# Side-chain replacements in a minibinder against L-rhamnose mutarotase

The target was L-rhamnose mutarotase from Enterococcus faecalis.

Target sequence: MIKKAFCMQVYPDQHAEYQRRHEKLWPEMRQMLKEHGAIKYQIFLNPETSTLFGYLEIEDEARWEQIALTPINQKWWNYMEDIMETNPDCSPMTAELKKVFEL

Starting binder sequence: QNFDKFSDEELDAFAEELLAAAIAAKEKQGKSFNFSEKEKRRLLRLARKYTRNAKELGMKDAEEAAQYVKERLAKLLN

This is the structural model for those sequences.
């Protein structure tokens, strides 16, 4: 099991919409994430800074990296790009977080 | 002027022009819009984003960049 943490940025006026879209996560997207080894996936929002903090537990890093090539993930990125900071290919602008403590 | 040489100020002005053009195109198709200030800020933010994306993707022709940006703006205006 591999643990990863990262941050992204949602637009300040789109906090509720970000939550709504994840509450209505597409069934095919949910299935794709599970097929690529998602064990736990949580996203937290700091509403003061609009910073999103993701925490992942995954089975295998190489298999997880394949999600970017799936058509459903590309559709999800295109769907989400109008409410958050993204690269030109619509992938979320992401900063990987370094683990500095674990109890 | 080559699009890849646009300053930040020129990119912002171009984005405003392209947003106005995308709205006008939808109005010509029979759409009518009454945007709040919040909606205007959101649309402008995305117009600026798409214009900078066109530059980052390496587009050098302003007409090519304009087509790229207006297509994406049109999806927001449905």
């Amino acid at each position: 099991m591999i643990k990863k943490a990262f941050c992204m940025q949602v637009y300040p006026d789109q906090h509720a919409e970000y939550q709504r879209r994840h509450e209505k996560l597409w069934p095919e997207m949910r299935q794709m994430l599970k097929e690529h080894g998602a064990i736990k996936y949580q996203i937290f929002l700091n509403p003061e800074t609009s910073t999103l903090f993701g925490y992942l537990e995954i089975e295998d890093e190489a298999r997880w990296e394949q999600i970017a090539l799936t058509p459903i993930n590309q559709k999800w990125w295109n769907y989400m790009e109008d409410i958050m900071e993204t690269n030109p290919d619509c992938s979320p602008m992401t900063a990987e977080l370094k683990k500095v403590f674990e109890l | 002027q080559n699009f890849d040489k646009f300053s930040d100020e020129e990119l912002d002005a171009f984005a405003e022009e392209l947003l106005a053009a995308a709205i006008a195109a939808k109005e010509k198709q029979g759409k009518s819009f009454n945007f709040s200030e919040k909606e205007k800020r959101r649309l402008l933010r995305l117009a600026r984003k798409y214009t900078r994306n066109a530059k980052e993707l390496g587009m050098k022709d302003a007409e090519e960049a304009a087509q790229y940006v207006k297509e994406r703006l049109a999806k927001l205006l449905n």

All structures and changes in binding were computed, and none was measured.

## Step 1: K38Y+R42L

The pair K38Y+R42L was predicted to be very harmful. On the binder's second helix, Lys38 had rested against target Asp13, while Arg42 had formed a salt bridge with target Asp82. The variant could not be placed reliably on the target. Removing positive charges beside acidic residues is a plausible cause, although the two effects could not be separated. The starting design remained the parent sequence.

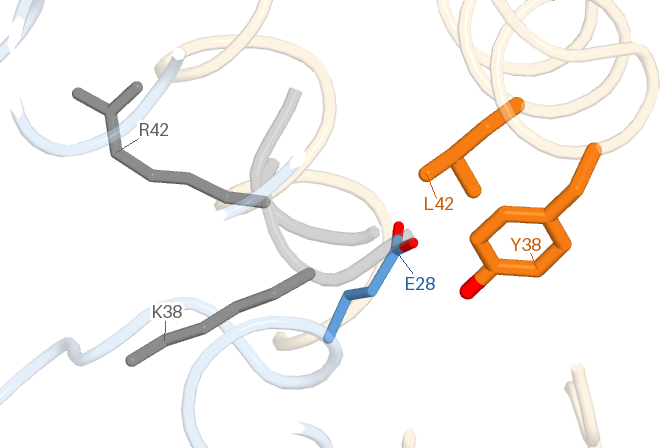
K38Y+R42L with target Glu28, the old binder overlaid on the new pose, with old side chains gray, new ones orange and target residues blue. In every panel, a dashed line is a polar contact in that particular model; some don't hold up in repeat predictions, and the text doesn't count them.

## Step 2: A13R+A21E+E56Q

A13R+A21E+E56Q was computed to be strongly unfavorable and was discarded. Binder Ala13 and Ala21, in the first helix, had made no lasting target contact, whereas Glu56 in the second had leaned on target Pro88. No dependable binding mode emerged. The old contacts explained little, though large charged side chains in place of alanines might have disturbed the binder's own fold.

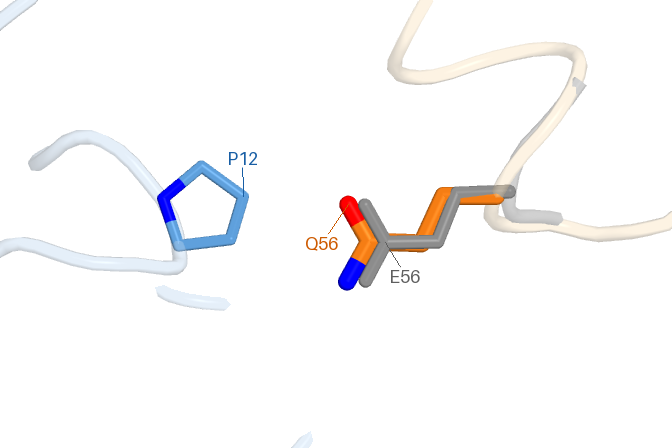
E56Q with target Pro12, the old binder superimposed on the new pose.

## Step 3: D8E+A20K+N53H

Together, D8E+A20K+N53H were predicted to be slightly helpful, and they entered the parent sequence. Binder Asn53 had simply packed against target Pro88. His53 kept that contact, added packing against target Asn87 and hydrogen-bonded to the backbone of target Thr86.

Histidine offers both a flat ring and hydrogen-bonding nitrogens, which suits a loop presenting a proline and exposed backbone. Binder positions 8 and 20 had no steady target contact before or after, so His53 was the likeliest contributor, but it was not tested alone.

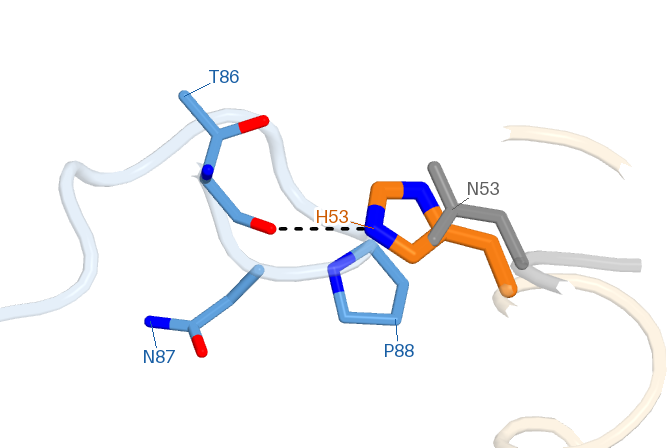
N53H beside target Thr86, Asn87 and Pro88.

## Step 4: K40M+D61T

K40M+D61T was computed to be slightly favorable and was carried forward. Neither binder position 40, in the second helix, nor 61, in a loop, engaged the target with either side chain. Elsewhere, binder Arg42 lost its salt bridge to target Asp82 and was left resting against target Asp13. These contacts did not account for the small gain.

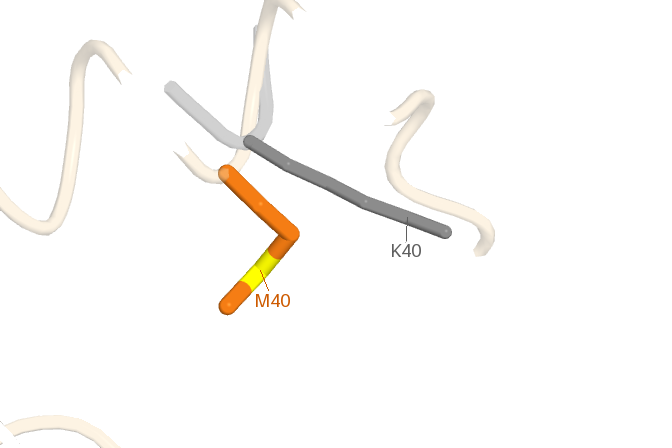
K40M, with no target residue near enough to draw.

## Step 5: R42N+H53R+L57K

The prediction for R42N+H53R+L57K was very harmful, so the parent sequence stood. All three binder residues had touched the target: Arg42 at Asp13, His53 along Thr86 to Pro88, and Leu57 at Pro88. The variant had no trustworthy docked position. It removed a positive charge near an aspartate and put long, charged side chains where a ring and a hydrophobic group had met the proline. Any of these changes could have mattered.

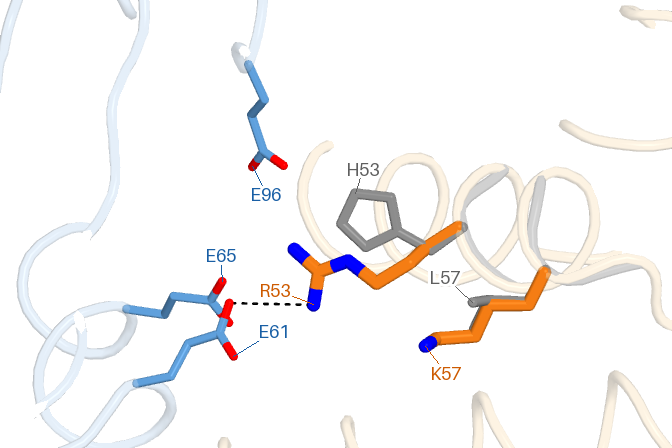
H53R+L57K with target Glu61, Glu65 and Glu96, the old binder laid over the new pose.

## Step 6: E9K+A24K+Y50W

E9K+A24K+Y50W was computed to be unfavorable and was dropped. Like Tyr50 before it, binder Trp50 packed against target Glu81 and hydrogen-bonded to it, while positions 9 and 24 stayed out of the interface. Nearby, binder Lys49 lost its salt bridge to target Glu81, although binder Arg42 regained one to target Asp82. The bulkier ring may have shifted the glutamate, illustrating how a replacement could keep its own contacts yet cost a neighbor one.

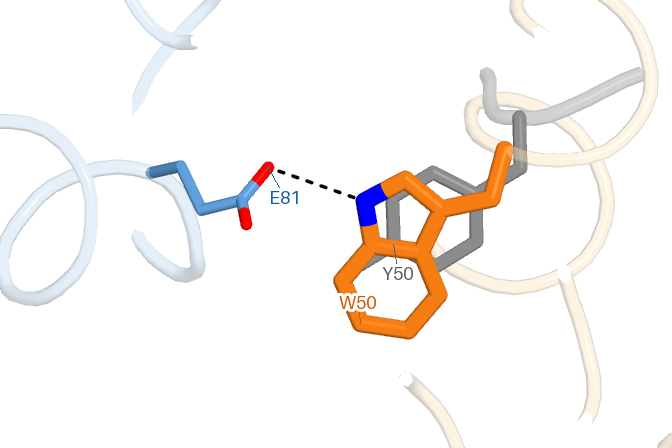
Y50W next to target Glu81.

## Step 7: L46H+L57S

Replacing two leucines through L46H+L57S was predicted to be severely harmful, and neither change was kept. Binder Leu46 had lain against target Tyr11 and Asp82, and binder Leu57 against target Pro88. With polar side chains at both sites, the binder's placement became uncertain. This suggests that even an acidic surface needs nonpolar cover over its tyrosine ring, its proline ring or both.

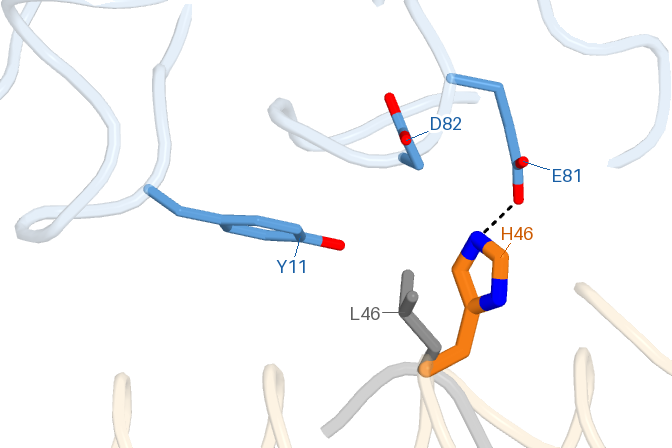
L46H among target Tyr11, Glu81 and Asp82.

## Step 8: R42I+K49Q+H53F

R42I+K49Q+H53F was computed to be highly unfavorable and was rejected, with no convincing complex found. Binder Lys49 had hydrogen-bonded to target Tyr11 and Thr86 and to the backbone of Glu81 and Met84, besides forming a salt bridge with Glu81. Glutamine is shorter and neutral, so it probably could not sustain that network. In addition, binder Ile42 carried no charge to offer target Asp13, and binder Phe53 lacked histidine's hydrogen-bonding atoms.

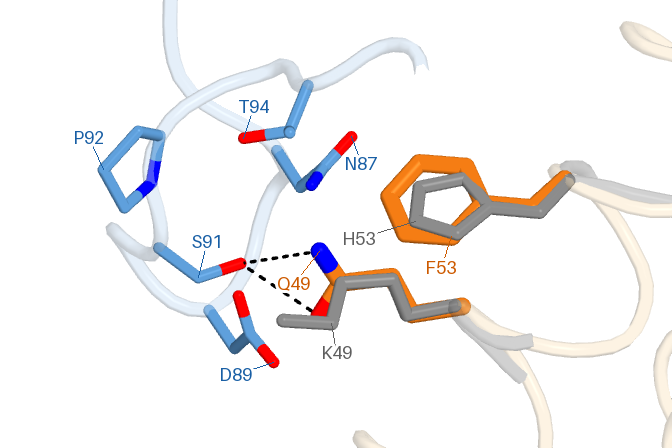
K49Q+H53F with target Asn87, Asp89, Ser91, Pro92 and Thr94, the old binder overlaid on the new pose.

## Step 9: E9A+L11R+E56Q

The combination E9A+L11R+E56Q was predicted to be helpful and became the parent sequence. Binder positions 9 and 11 remained without steady target contacts, and Gln56 only grazed target Pro88, where Glu56 had packed. A new salt bridge joined binder Arg52 to target Glu85.

Each replacement made the binder more positive, which may have suited this acidic site. Neutralizing Glu56 might also have freed Arg52, one helical turn away, to reach the target. E56Q had appeared in step 2 as well, so its companions there now seemed the likelier cause of that loss.

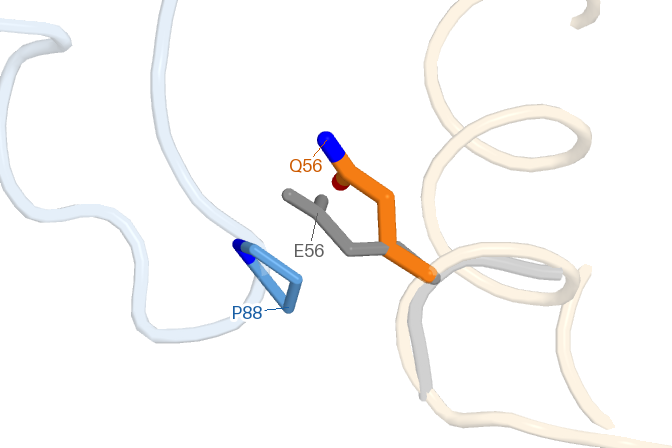
E56Q near target Pro88.

## Step 10: N2D+H53R+A74L

A strongly unfavorable result was computed for N2D+H53R+A74L, which was set aside. The variant settled into no reliable orientation. Of the three binder residues, only His53 had held the target, at Thr86 to Pro88. Arginine there had also featured in step 5, suggesting that positive charge could not substitute for histidine's fit. An effect of Asp2 or Leu74 on the binder itself remained possible.

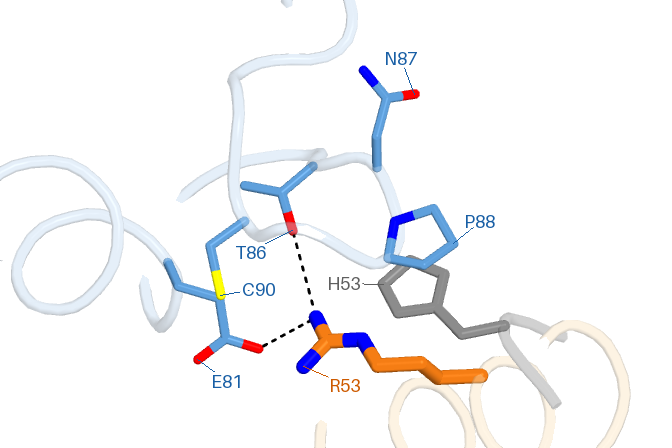
H53R with target Glu81, Thr86, Asn87, Pro88 and Cys90.

## Step 11: K38A+L76V

K38A+L76V was predicted to be harmful and was not retained. Binder Lys38 no longer had a steady target contact, and alanine made none. In the third helix, binder Leu76 had brushed target Asp82, and valine brushed both Glu81 and Asp82.

Larger changes occurred elsewhere. Binder Arg72 gained a salt bridge to target Glu81, and binder Lys75 a hydrogen bond to target Asn78. Meanwhile, binder Arg42 and Arg52 lost the bridges they had by then formed to target Asp13 and Glu85. The new contacts apparently did not repay those lost from the second helix.

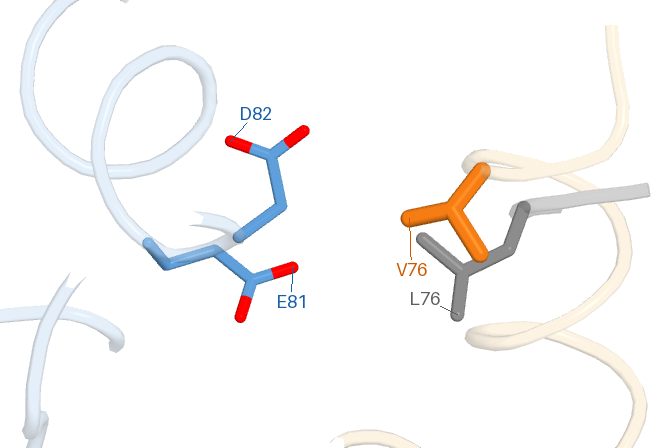
L76V beside target Glu81 and Asp82.

## Step 12: R42H+K49Y+H53F

R42H+K49Y+H53F was computed to be very unfavorable, leaving the parent sequence unchanged. No bound arrangement could be trusted. Binder His42, shorter and usually neutral, was a poor candidate to keep the salt bridge with target Asp13. Binder Tyr49 could hardly mimic lysine's charged tip, which donates several hydrogen bonds at once, and Phe53 again had no means of bonding to the target's Thr86 backbone.

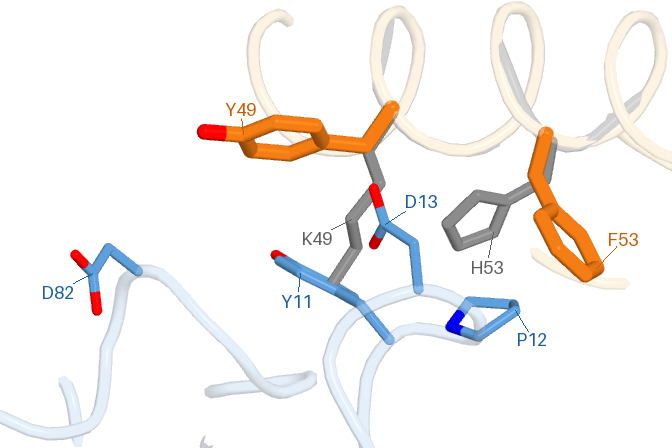
K49Y+H53F with target Tyr11, Pro12, Asp13 and Asp82, the old binder superimposed on the new pose.

## Step 13: K49I+H53L+K75S

The replacements K49I+H53L+K75S were predicted to be very harmful and were abandoned. Binder Lys75 had only skimmed target Asn78, so the absence of a credible complex more likely arose at binder positions 49 and 53. Hydrocarbon side chains there could supply none of the former hydrogen bonds.

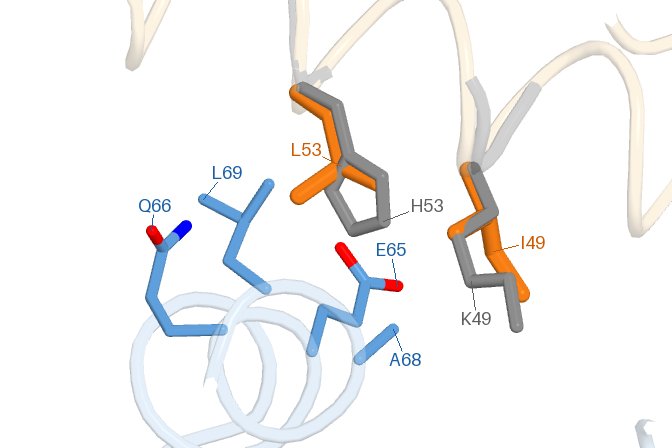
K49I+H53L with target Glu65, Gln66, Ala68 and Leu69, the old binder laid over the new pose.

## Step 14: A9K+S32K+M40L

A9K+S32K+M40L was predicted to be harmless but offered no clear gain, so the parent sequence was kept. None of these binder positions contacted the target steadily, before or after. Binder Arg42 switched its salt bridge from target Asp13 to Asp82, suggesting that either partner could serve. The added lysines also indicated that extra positive charge away from the interface did not automatically help.

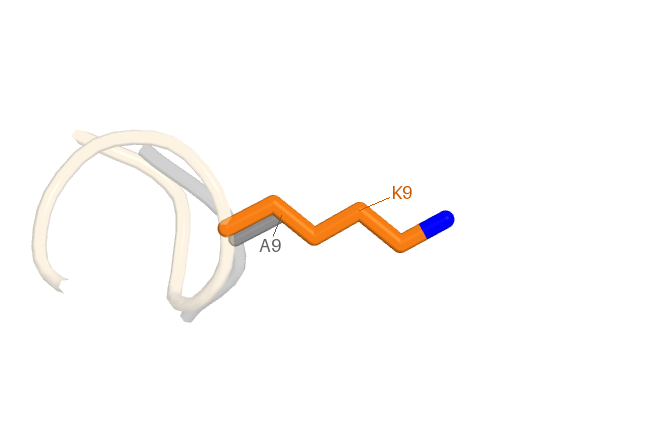
A9K, with no target residue within drawing distance.

## Step 15: R45T+Y50K+H53Q

R45T+Y50K+H53Q was computed to be strongly unfavorable and was not adopted. Binder Arg45 had packed against target Tyr11 while pairing with Asp13, binder Tyr50 had held target Glu81, and binder His53 had lined target Thr86 to Pro88. The variant's position was unresolved. Losing arginine's reach and charge along with two aromatic rings probably removed too much, though no single replacement could be blamed.

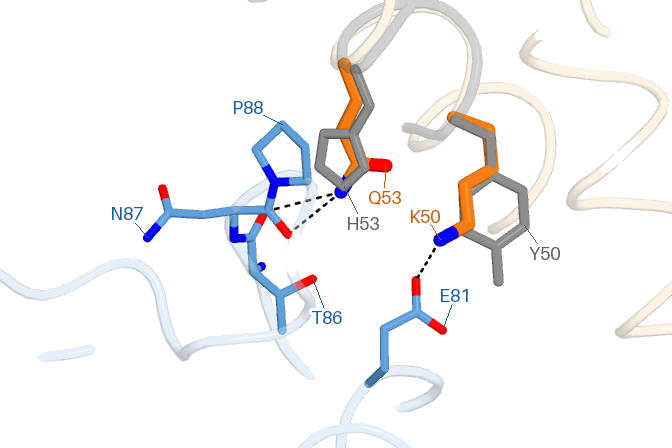
Y50K+H53Q with target Glu81, Thr86, Asn87 and Pro88.

## The resulting design: D8E+E9A+L11R+A20K+K40M+N53H+E56Q+D61T

The best design combined the replacements from steps 3, 4 and 9, and was computed to be far more favorable than the start.

Final binder sequence: QNFDKFSEAERDAFAEELLKAAIAAKEKQGKSFNFSEKEMRRLLRLARKYTRHAKQLGMKTAEEAAQYVKERLAKLLN

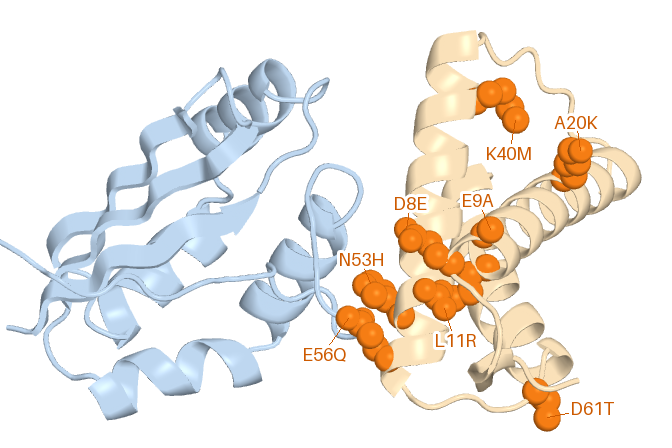
The whole final complex, with the target pale blue, the binder pale orange and side chains that differ from the start as orange spheres.

## What this target wants from a binder

The predictions favored an interface carried by the binder's second helix, with long basic side chains facing target acids. Binder Lys49 sat in a polar network around target Glu81, binder Arg42 and Arg45 paired with target Asp13, and binder Arg52 paired with target Glu85. Hydrogen-bonding rings suited two sites: binder Tyr50 at target Glu81, and binder His53 along target Thr86 to Pro88. Binder Leu46 and Leu57 supplied nonpolar packing against target Tyr11 and Pro88, respectively.

Because replacements always came in groups, the warnings for individual positions are inferences. The predictions disfavored sets that replaced binder Arg42, Arg45 or Lys49, made the interface leucines polar, or exchanged Tyr50 for tryptophan or lysine. At binder position 53 they accepted asparagine and leaned toward histidine, while every set containing arginine, phenylalanine, leucine or glutamine there fared much worse.